Client: The target is maleate isomerase from Actinomycetes: MRTLRIGLLYPTRDCGEDDFLAFARLLDPEITVRFAYTEWGESVNRLPELDARGKLDALREVGEPGRLTAAAGQLAGFEPQVVSWACTSCSFLWGLDGARHQATVLSELLGIPASSTSLAFAAAARALGVTRIGLGSVYGTEVTAAFVDFLAAAGVSTVHHVAMDASSDRELATWDRARLLDLVADGDAADAEAVLVPETALHTADLIDEFETLAGKPVLTATQVTLWHALRLLGRTPRGAGTGTLFSAG

The starting minibinder is: RTAEELLPSPEHIAVVESPRFAEEDPRVSRIARGVLAAAREQRARGESPGMSREGAEEFVEEVLRRARQ

Backbone model:
Amino acid sequence: MRTLRIGLLYPTRDCGEDDFLAFARLLDPEITVRFAYTEWGESVNRLPELDARGKLDALREVGEPGRLTAAAGQLAGFEPQVVSWACTSCSFLWGLDGARHQATVLSELLGIPASSTSLAFAAAARALGVTRIGLGSVYGTEVTAAFVDFLAAAGVSTVHHVAMDASSDRELATWDRARLLDLVADGDAADAEAVLVPETALHTADLIDEFETLAGKPVLTATQVTLWHALRLLGRTPRGAGTGTLFSAG
Amino acid sequence: RTAEELLPSPEHIAVVESPRFAEEDPRVSRIARGVLAAAREQRARGESPGMSREGAEEFVEEVLRRARQ
């Protein structure tokens, strides 16, 4: 029996791919993941030199529908059954309608269902019946505010958040367990029904049970929701220990 | 690298725009036409390419392989 084939467009080589593969290994029946890389625009080499607006513009540029279309050609031979734009910021910076447009462009090009990490966060909150969340964001203030607005447009209120001035996806990929637990704790609030942790570079696949024990509530991570929503669009429900409340709900 | 440096060969473009390829492999033809259109728009705007050179070469090889079948 052939495994389920999920195509992921991904913006930064050698960052979070192994976390997606580690999460996929928790699931039965087996899934196969293939990455297709988007290329950053010319602005990526100048990210440290850019002001806040310039950094925001560079991140938006990565998610331009034409760039996603170009990158998706890399999946033609794999024949994925579903595709996801596996970037949080480069999707939510386009707003809810822009994120839906990104998915529509991919779906029409490839002839399969499509999602993104940001759309997956919105869908996950809906599936859990959660409308009030705490946000553990590694992004700077303006990018975090854009995610707060994205979630609000999807009917999800952010009752508490933290923001940071994260330097790069590659640096974020090196964060250890202790830092990730601190991020969850800092994003949590008594009034929150769940804690959301965006950013696919963070290595969270083997920590979700610990996050949920720490917070005493569901914790949604970028890797988790991205794979969850892709599988939901296929009408499939793979399950596995350590995948969090989201996969148990259904 | 500029979009111009990653433009497909004349052979690739001829295959992609061929009505015969569209009839024989409509799925890959649709994908290839979409990718070519995006690359042309990026070039017209002076934007960097949305696919690495390696990725572009693999895609071109896949399209040509299917056209030969």

Consultant: The structures and binding effects are all predictions, so they may be mistaken.

Client: The first trial combines G34S, E47H, M51N and G55T. In the binder's loop, E47 sits near the like-charged target E64, and M51 rests on target A70 and Q74. The two helical glycines only graze the target. What happens?

Consultant: The variant ranks far lower than the start, with no reliable bound pose. Losing methionine's packing or crowding the glycine sites may hurt, but the effects can't be separated.

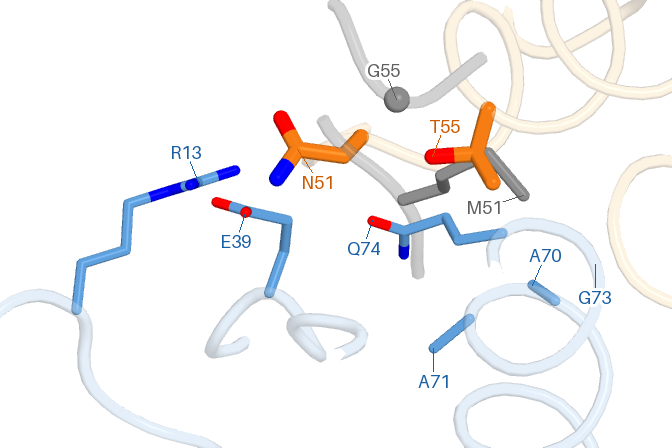
M51N and G55T are overlaid on the earlier pose near target A70 and Q74, with old side chains gray, new ones orange and target residues blue. Dashes in these pictures mark polar contacts in a single prediction; the text counts only contacts that most of the models share.

Client: What about S52N, at a loop serine lying against target E39?

Consultant: Predicted affinity falls sharply. Asparagine adds a hydrogen bond to target E39, but binder S48 loses one to target R67, so the larger side chain may shift the loop.

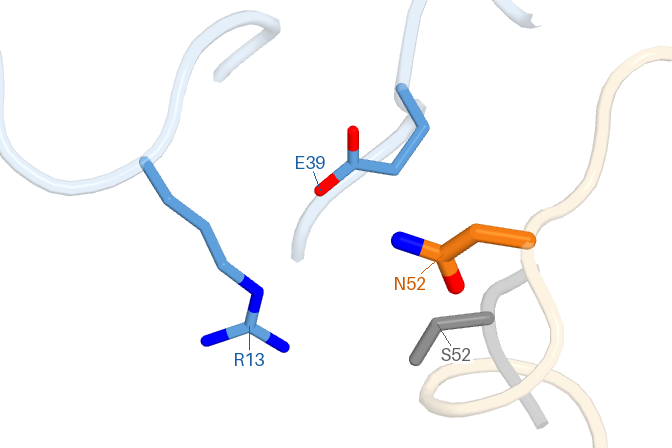
S52N is shown with target R13 and E39.

Client: Next come I31V, E47R, F59W and E62D. From the binder's helices, I31 touches target A76 and L110, F59 touches target G73 and A76, and E62 meets target G77. E47 still faces target E64.

Consultant: This comes out far behind in the prediction, and no dependable pose emerges. Resizing three packing residues together may spoil the fit. The start remains the running best.

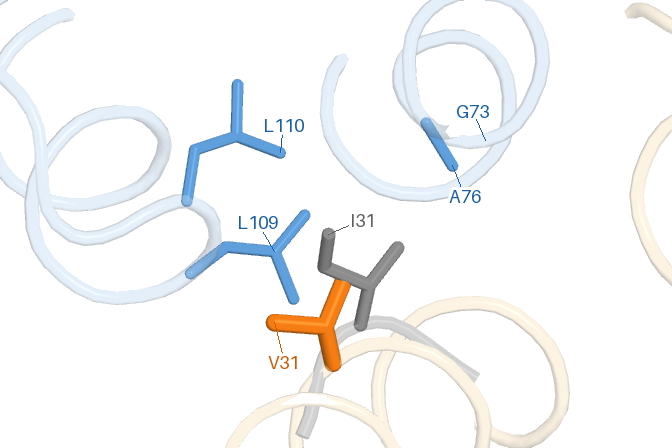
I31V is shown with target A76, L109 and L110.

Client: And A38V, where a helix 4 alanine sits against target G66 and T69?

Consultant: It ranks higher and becomes the running best. Valine touches the same residues, perhaps filling the space more fully, although binder P49 loses its backbone hydrogen bond to target R67.

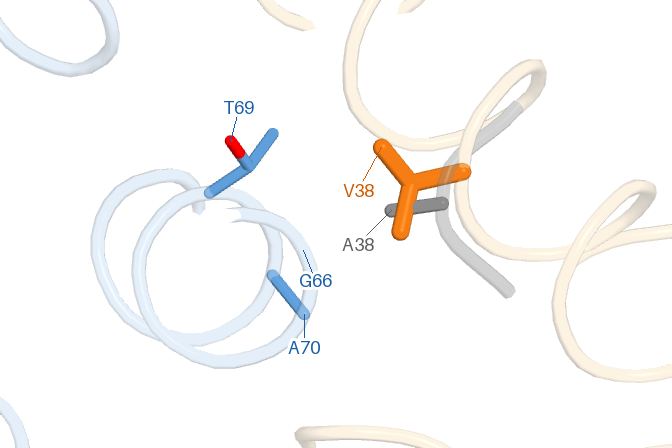
A38V is shown with target G66, T69 and A70.

Client: With V38 in place, how does E47R alone fare, replacing the glutamate near target E64?

Consultant: It is predicted to bind much more weakly. Arginine forms a salt bridge with target E64 and helix 4 gains some packing, but binder V38, S48 and M51 lose contacts with target G66, R67 and Q74, respectively. The binder seems to shift, at a cost the charge pair doesn't repay.

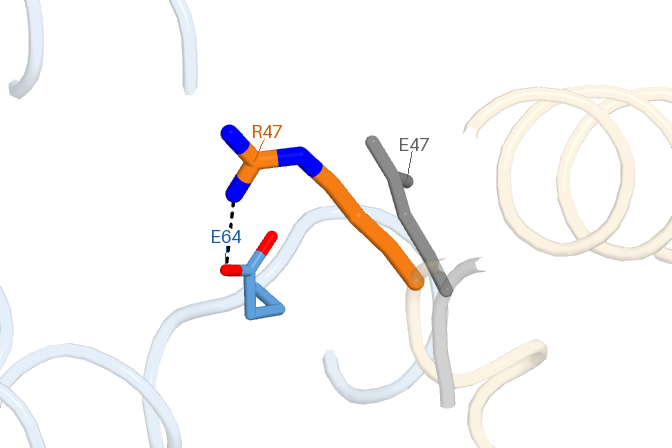
E47R is shown with target E64, the old binder overlaid on the new pose.

Client: The next trial joins E47R with V38A, S48G and G50A. V38 touches target G66 and T69, loop residue S48 hydrogen-bonds to target R67, and G50 only skims the surface nearby.

Consultant: Predicted affinity rises, making this the running best, with alanine back at 38. R47 forms salt bridges with target E61 and E64, and G48 keeps a backbone hydrogen bond to target R67. A50 bonds backbone to backbone with target E39 and nestles against target R67 and A70, while binder Q42 gains a hydrogen bond to target E64. The altered surroundings may let arginine reach both acids, but no single mutation can take the credit.

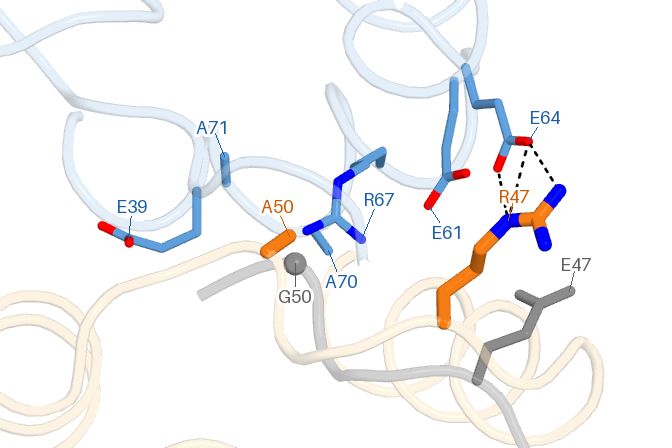
G50A and E47R are shown with target E39, E61, E64, R67 and A70.

Client: What does Q42M do? This helix 4 glutamine hydrogen-bonds to target E64 and R67 and lies against target G66.

Consultant: The design ranks far below the running best and has no trustworthy placement on the target. Methionine is similar in size but lacks the amide, which suggests those hydrogen bonds matter.

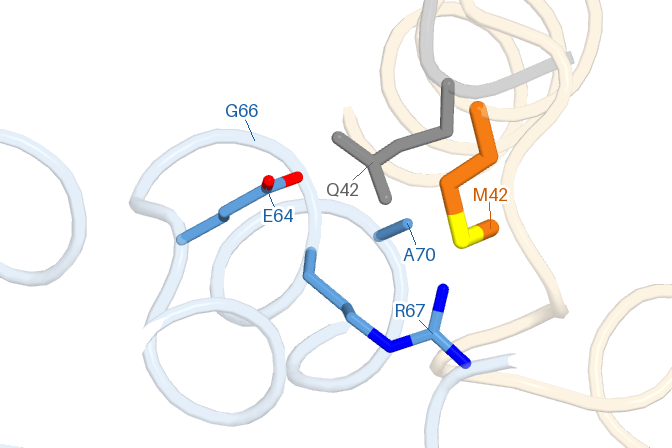
Q42M is overlaid on the earlier pose beside target E64, G66 and R67.

Client: And Q69R, at the binder's C terminus, where glutamine has no lasting contact with the target?

Consultant: It comes out ahead in the prediction and is carried forward in the running best. Arginine makes no lasting contact either, so the contacts don't explain the gain.

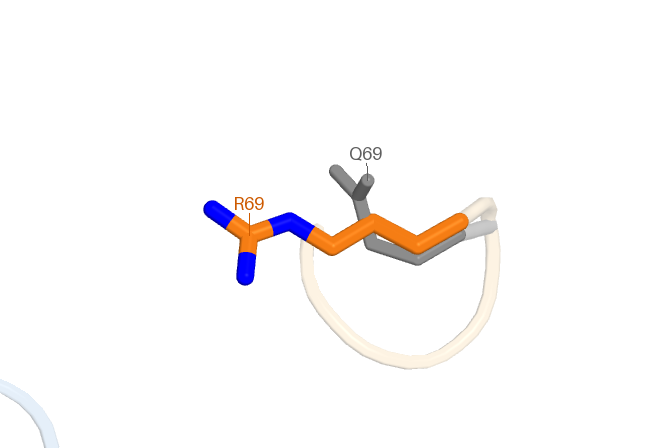
Q69R is shown with no target residue close enough to draw.

Client: How about F59L? This helix 5 ring lies over target G73 and A76.

Consultant: Predicted affinity falls steeply. Leucine reaches only target G73, and binder A50 and S52 lose contacts with target A70 and R13. A broad ring probably covers this surface of small residues better than a branched side chain.

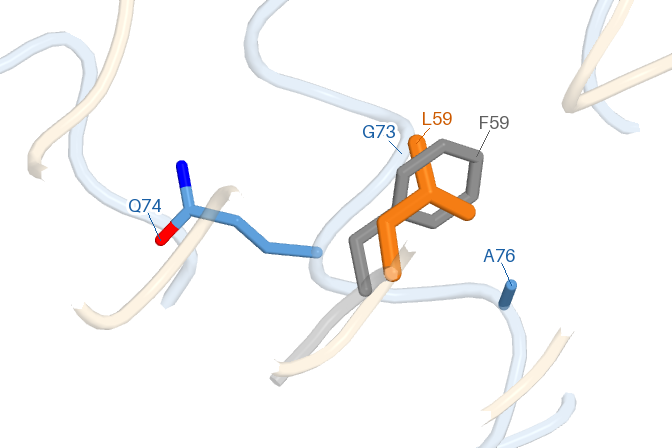
F59L is shown with target G73, Q74 and A76.

Client: Next are Q42M, R45K, G48P and A50G. Q42 bonds to target E64 and R67, and its helix neighbour R45 forms a salt bridge with that E64. The backbones of G48 and A50 bond to target R67 and E39, with A50 also touching target R67, A70 and A71.

Consultant: The combination ranks much lower. K45 keeps the salt bridge and P48 the backbone bond, but M42 packs without hydrogen bonding. G50 loses alanine's packing and bonds to target A71 instead of E39, and binder P49 and E62 also lose contacts. The missing amide and methyl group are plausible causes, though neither is isolated here.

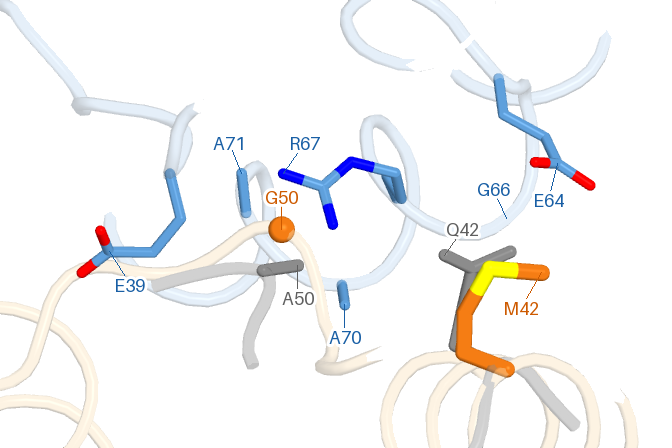
A50G and Q42M are shown with target E39, E64, R67 and A71.

Client: What about R47K, at the loop arginine that pairs with target E61 and E64?

Consultant: Binding is predicted to be far weaker. Lysine pairs only with target E64, and binder Q42, A50 and S52 each lose a contact, though I31 gains one. In this version of the loop, arginine's broad charged group seems better able to span both acids.

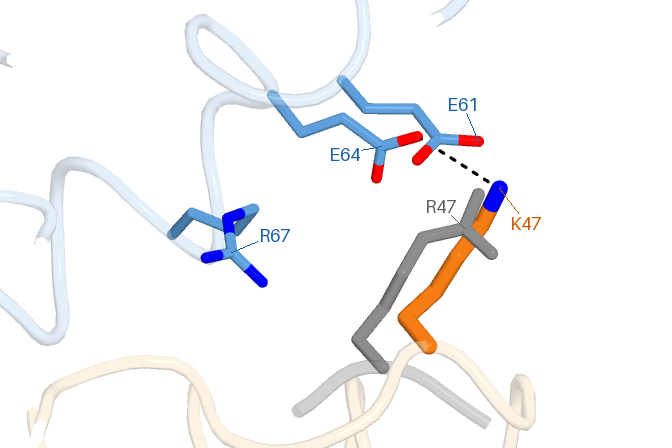
R47K is shown with target E61, E64 and R67.

Client: And A50Q? That loop alanine bonds to the backbone of target E39 and tucks against target R67, A70 and A71.

Consultant: It lands far behind in the prediction. Glutamine still touches target R67 and A70 but loses the backbone bond, and binder Q42 lets go of target R67. The site probably has too little room for a long side chain.

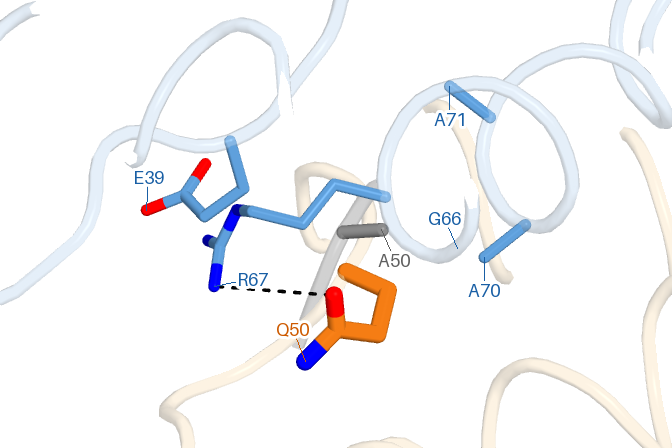
A50Q is shown with target E39, R67, A70 and A71.

Client: How does R30V fare, where a helix 4 arginine hydrogen-bonds to the backbone of target L109?

Consultant: Predicted affinity drops a long way. Valine only brushes target L109, and binder Q42 loses its hydrogen bond to target R67. The position likely needs a long side chain that can donate a hydrogen bond.

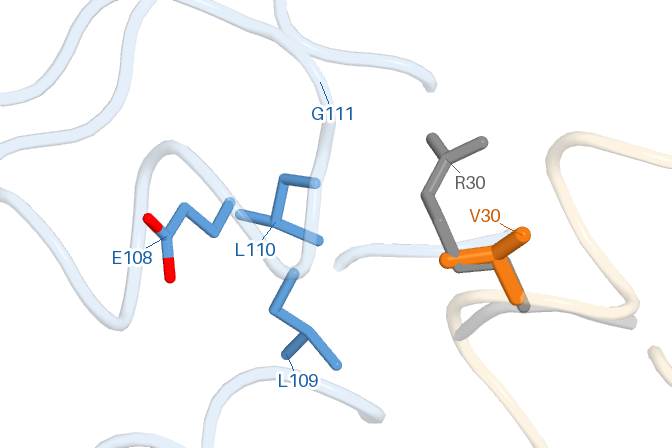
R30V is shown with target E108, L109 and L110.

Client: Now take A38E, R45V, G48P and R66W. A38 touches target T69 and A70, and G48 bonds to target R67. R45 pairs with target E64, and R66, in helix 5, with target E79.

Consultant: This ranks far lower, with no convincing pose. Two salt-bridging arginines are gone and a charge enters a close packing site, any of which could contribute.

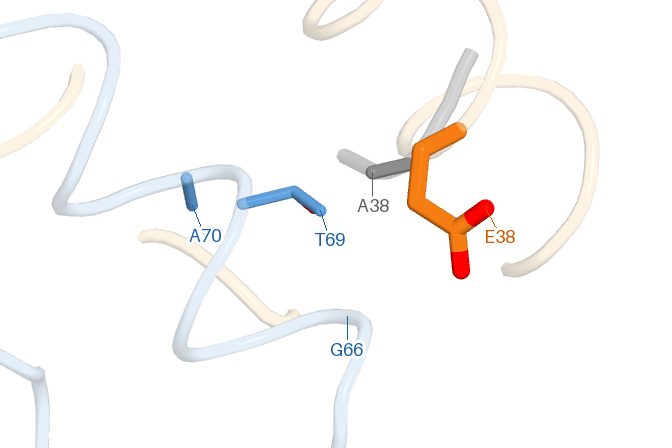
A38E is shown with target G66, T69 and A70.

Client: What of R27Y, R30M, G48W and A50K? R27, in helix 4, pairs with target E79 and bonds to the backbone of target A76. R30, G48 and A50 bond to target L109, R67 and E39, respectively.

Consultant: The variant is predicted to bind far more weakly, and its position on the target is uncertain. Lost arginine bonds and added bulk in the loop are both possible reasons.

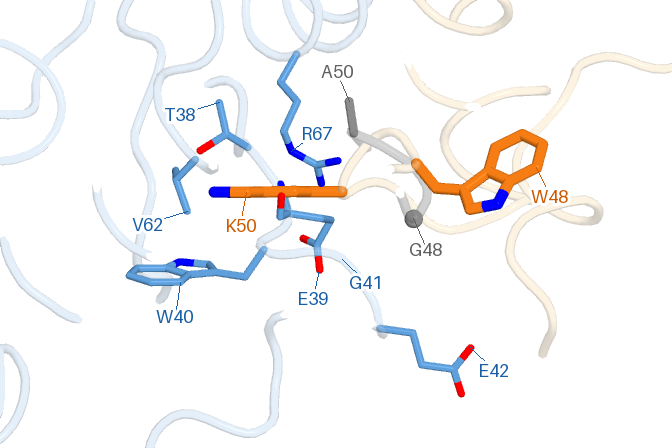
A50K and G48W are overlaid on the earlier pose near target E39, W40 and R67.

Client: And R27S, G55P, F59G and R66H? R27 and R66 both pair with target E79, G55 grazes target Q74, and F59 covers target G73 and A76.

Consultant: It comes out far behind in the prediction, without a reliable pose. Both partners of target E79 are replaced and the ring is gone, while proline and glycine may also destabilize helix 5.

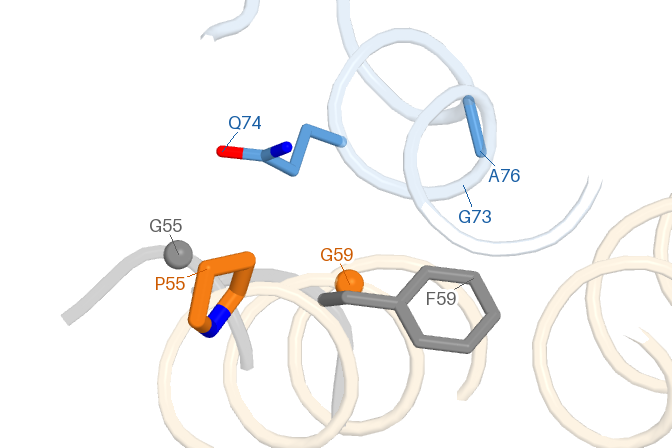
G55P and F59G are overlaid on the earlier pose near target G73, Q74 and A76.

Client: Which design is best overall?

Consultant: The one carrying E47R, S48G, G50A and Q69R, which ranks far higher than the start and has a confidently predicted interface: RTAEELLPSPEHIAVVESPRFAEEDPRVSRIARGVLAAAREQRARGRGPAMSREGAEEFVEEVLRRARR

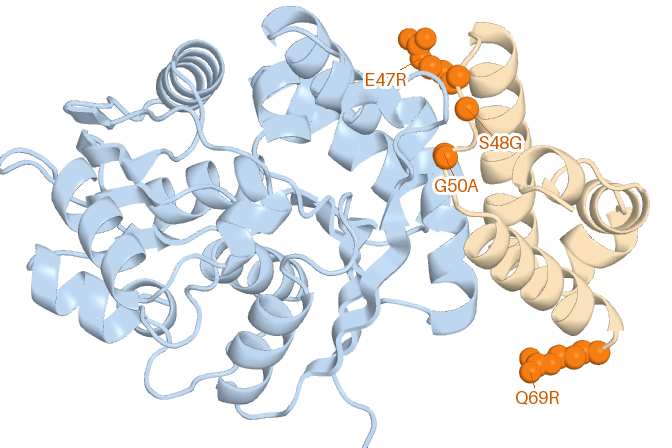
The whole final complex is shown with the target pale blue, the binder pale orange and side chains that differ from the start as orange spheres.

Client: So what does this target want from a binder?

Consultant: The predictions favor close packing along the target helix from G66 to G77, with positive charges on either side. Binder I31, V35, A38, M51 and an aromatic F59 supply the packing, and valine also suits 38 with the starting loop. On one side, binder R27 and R66 pair with target E79, while R30 reaches the backbone of target L109. On the other, binder R45 and R47 meet target E64, R47 also reaches target E61, and the amide of Q42 links target E64 and R67.

In the loop, they favor small residues, G48 and A50, whose backbones bond to target R67 and E39, along with serine at 52. They disfavor methionine at 42, lysine at 47, glutamine at 50, asparagine at 52, leucine at 59 and valine at 30. Matching charges is not enough in these predictions: arginine at 47 comes out ahead only together with the mutations at 38, 48 and 50.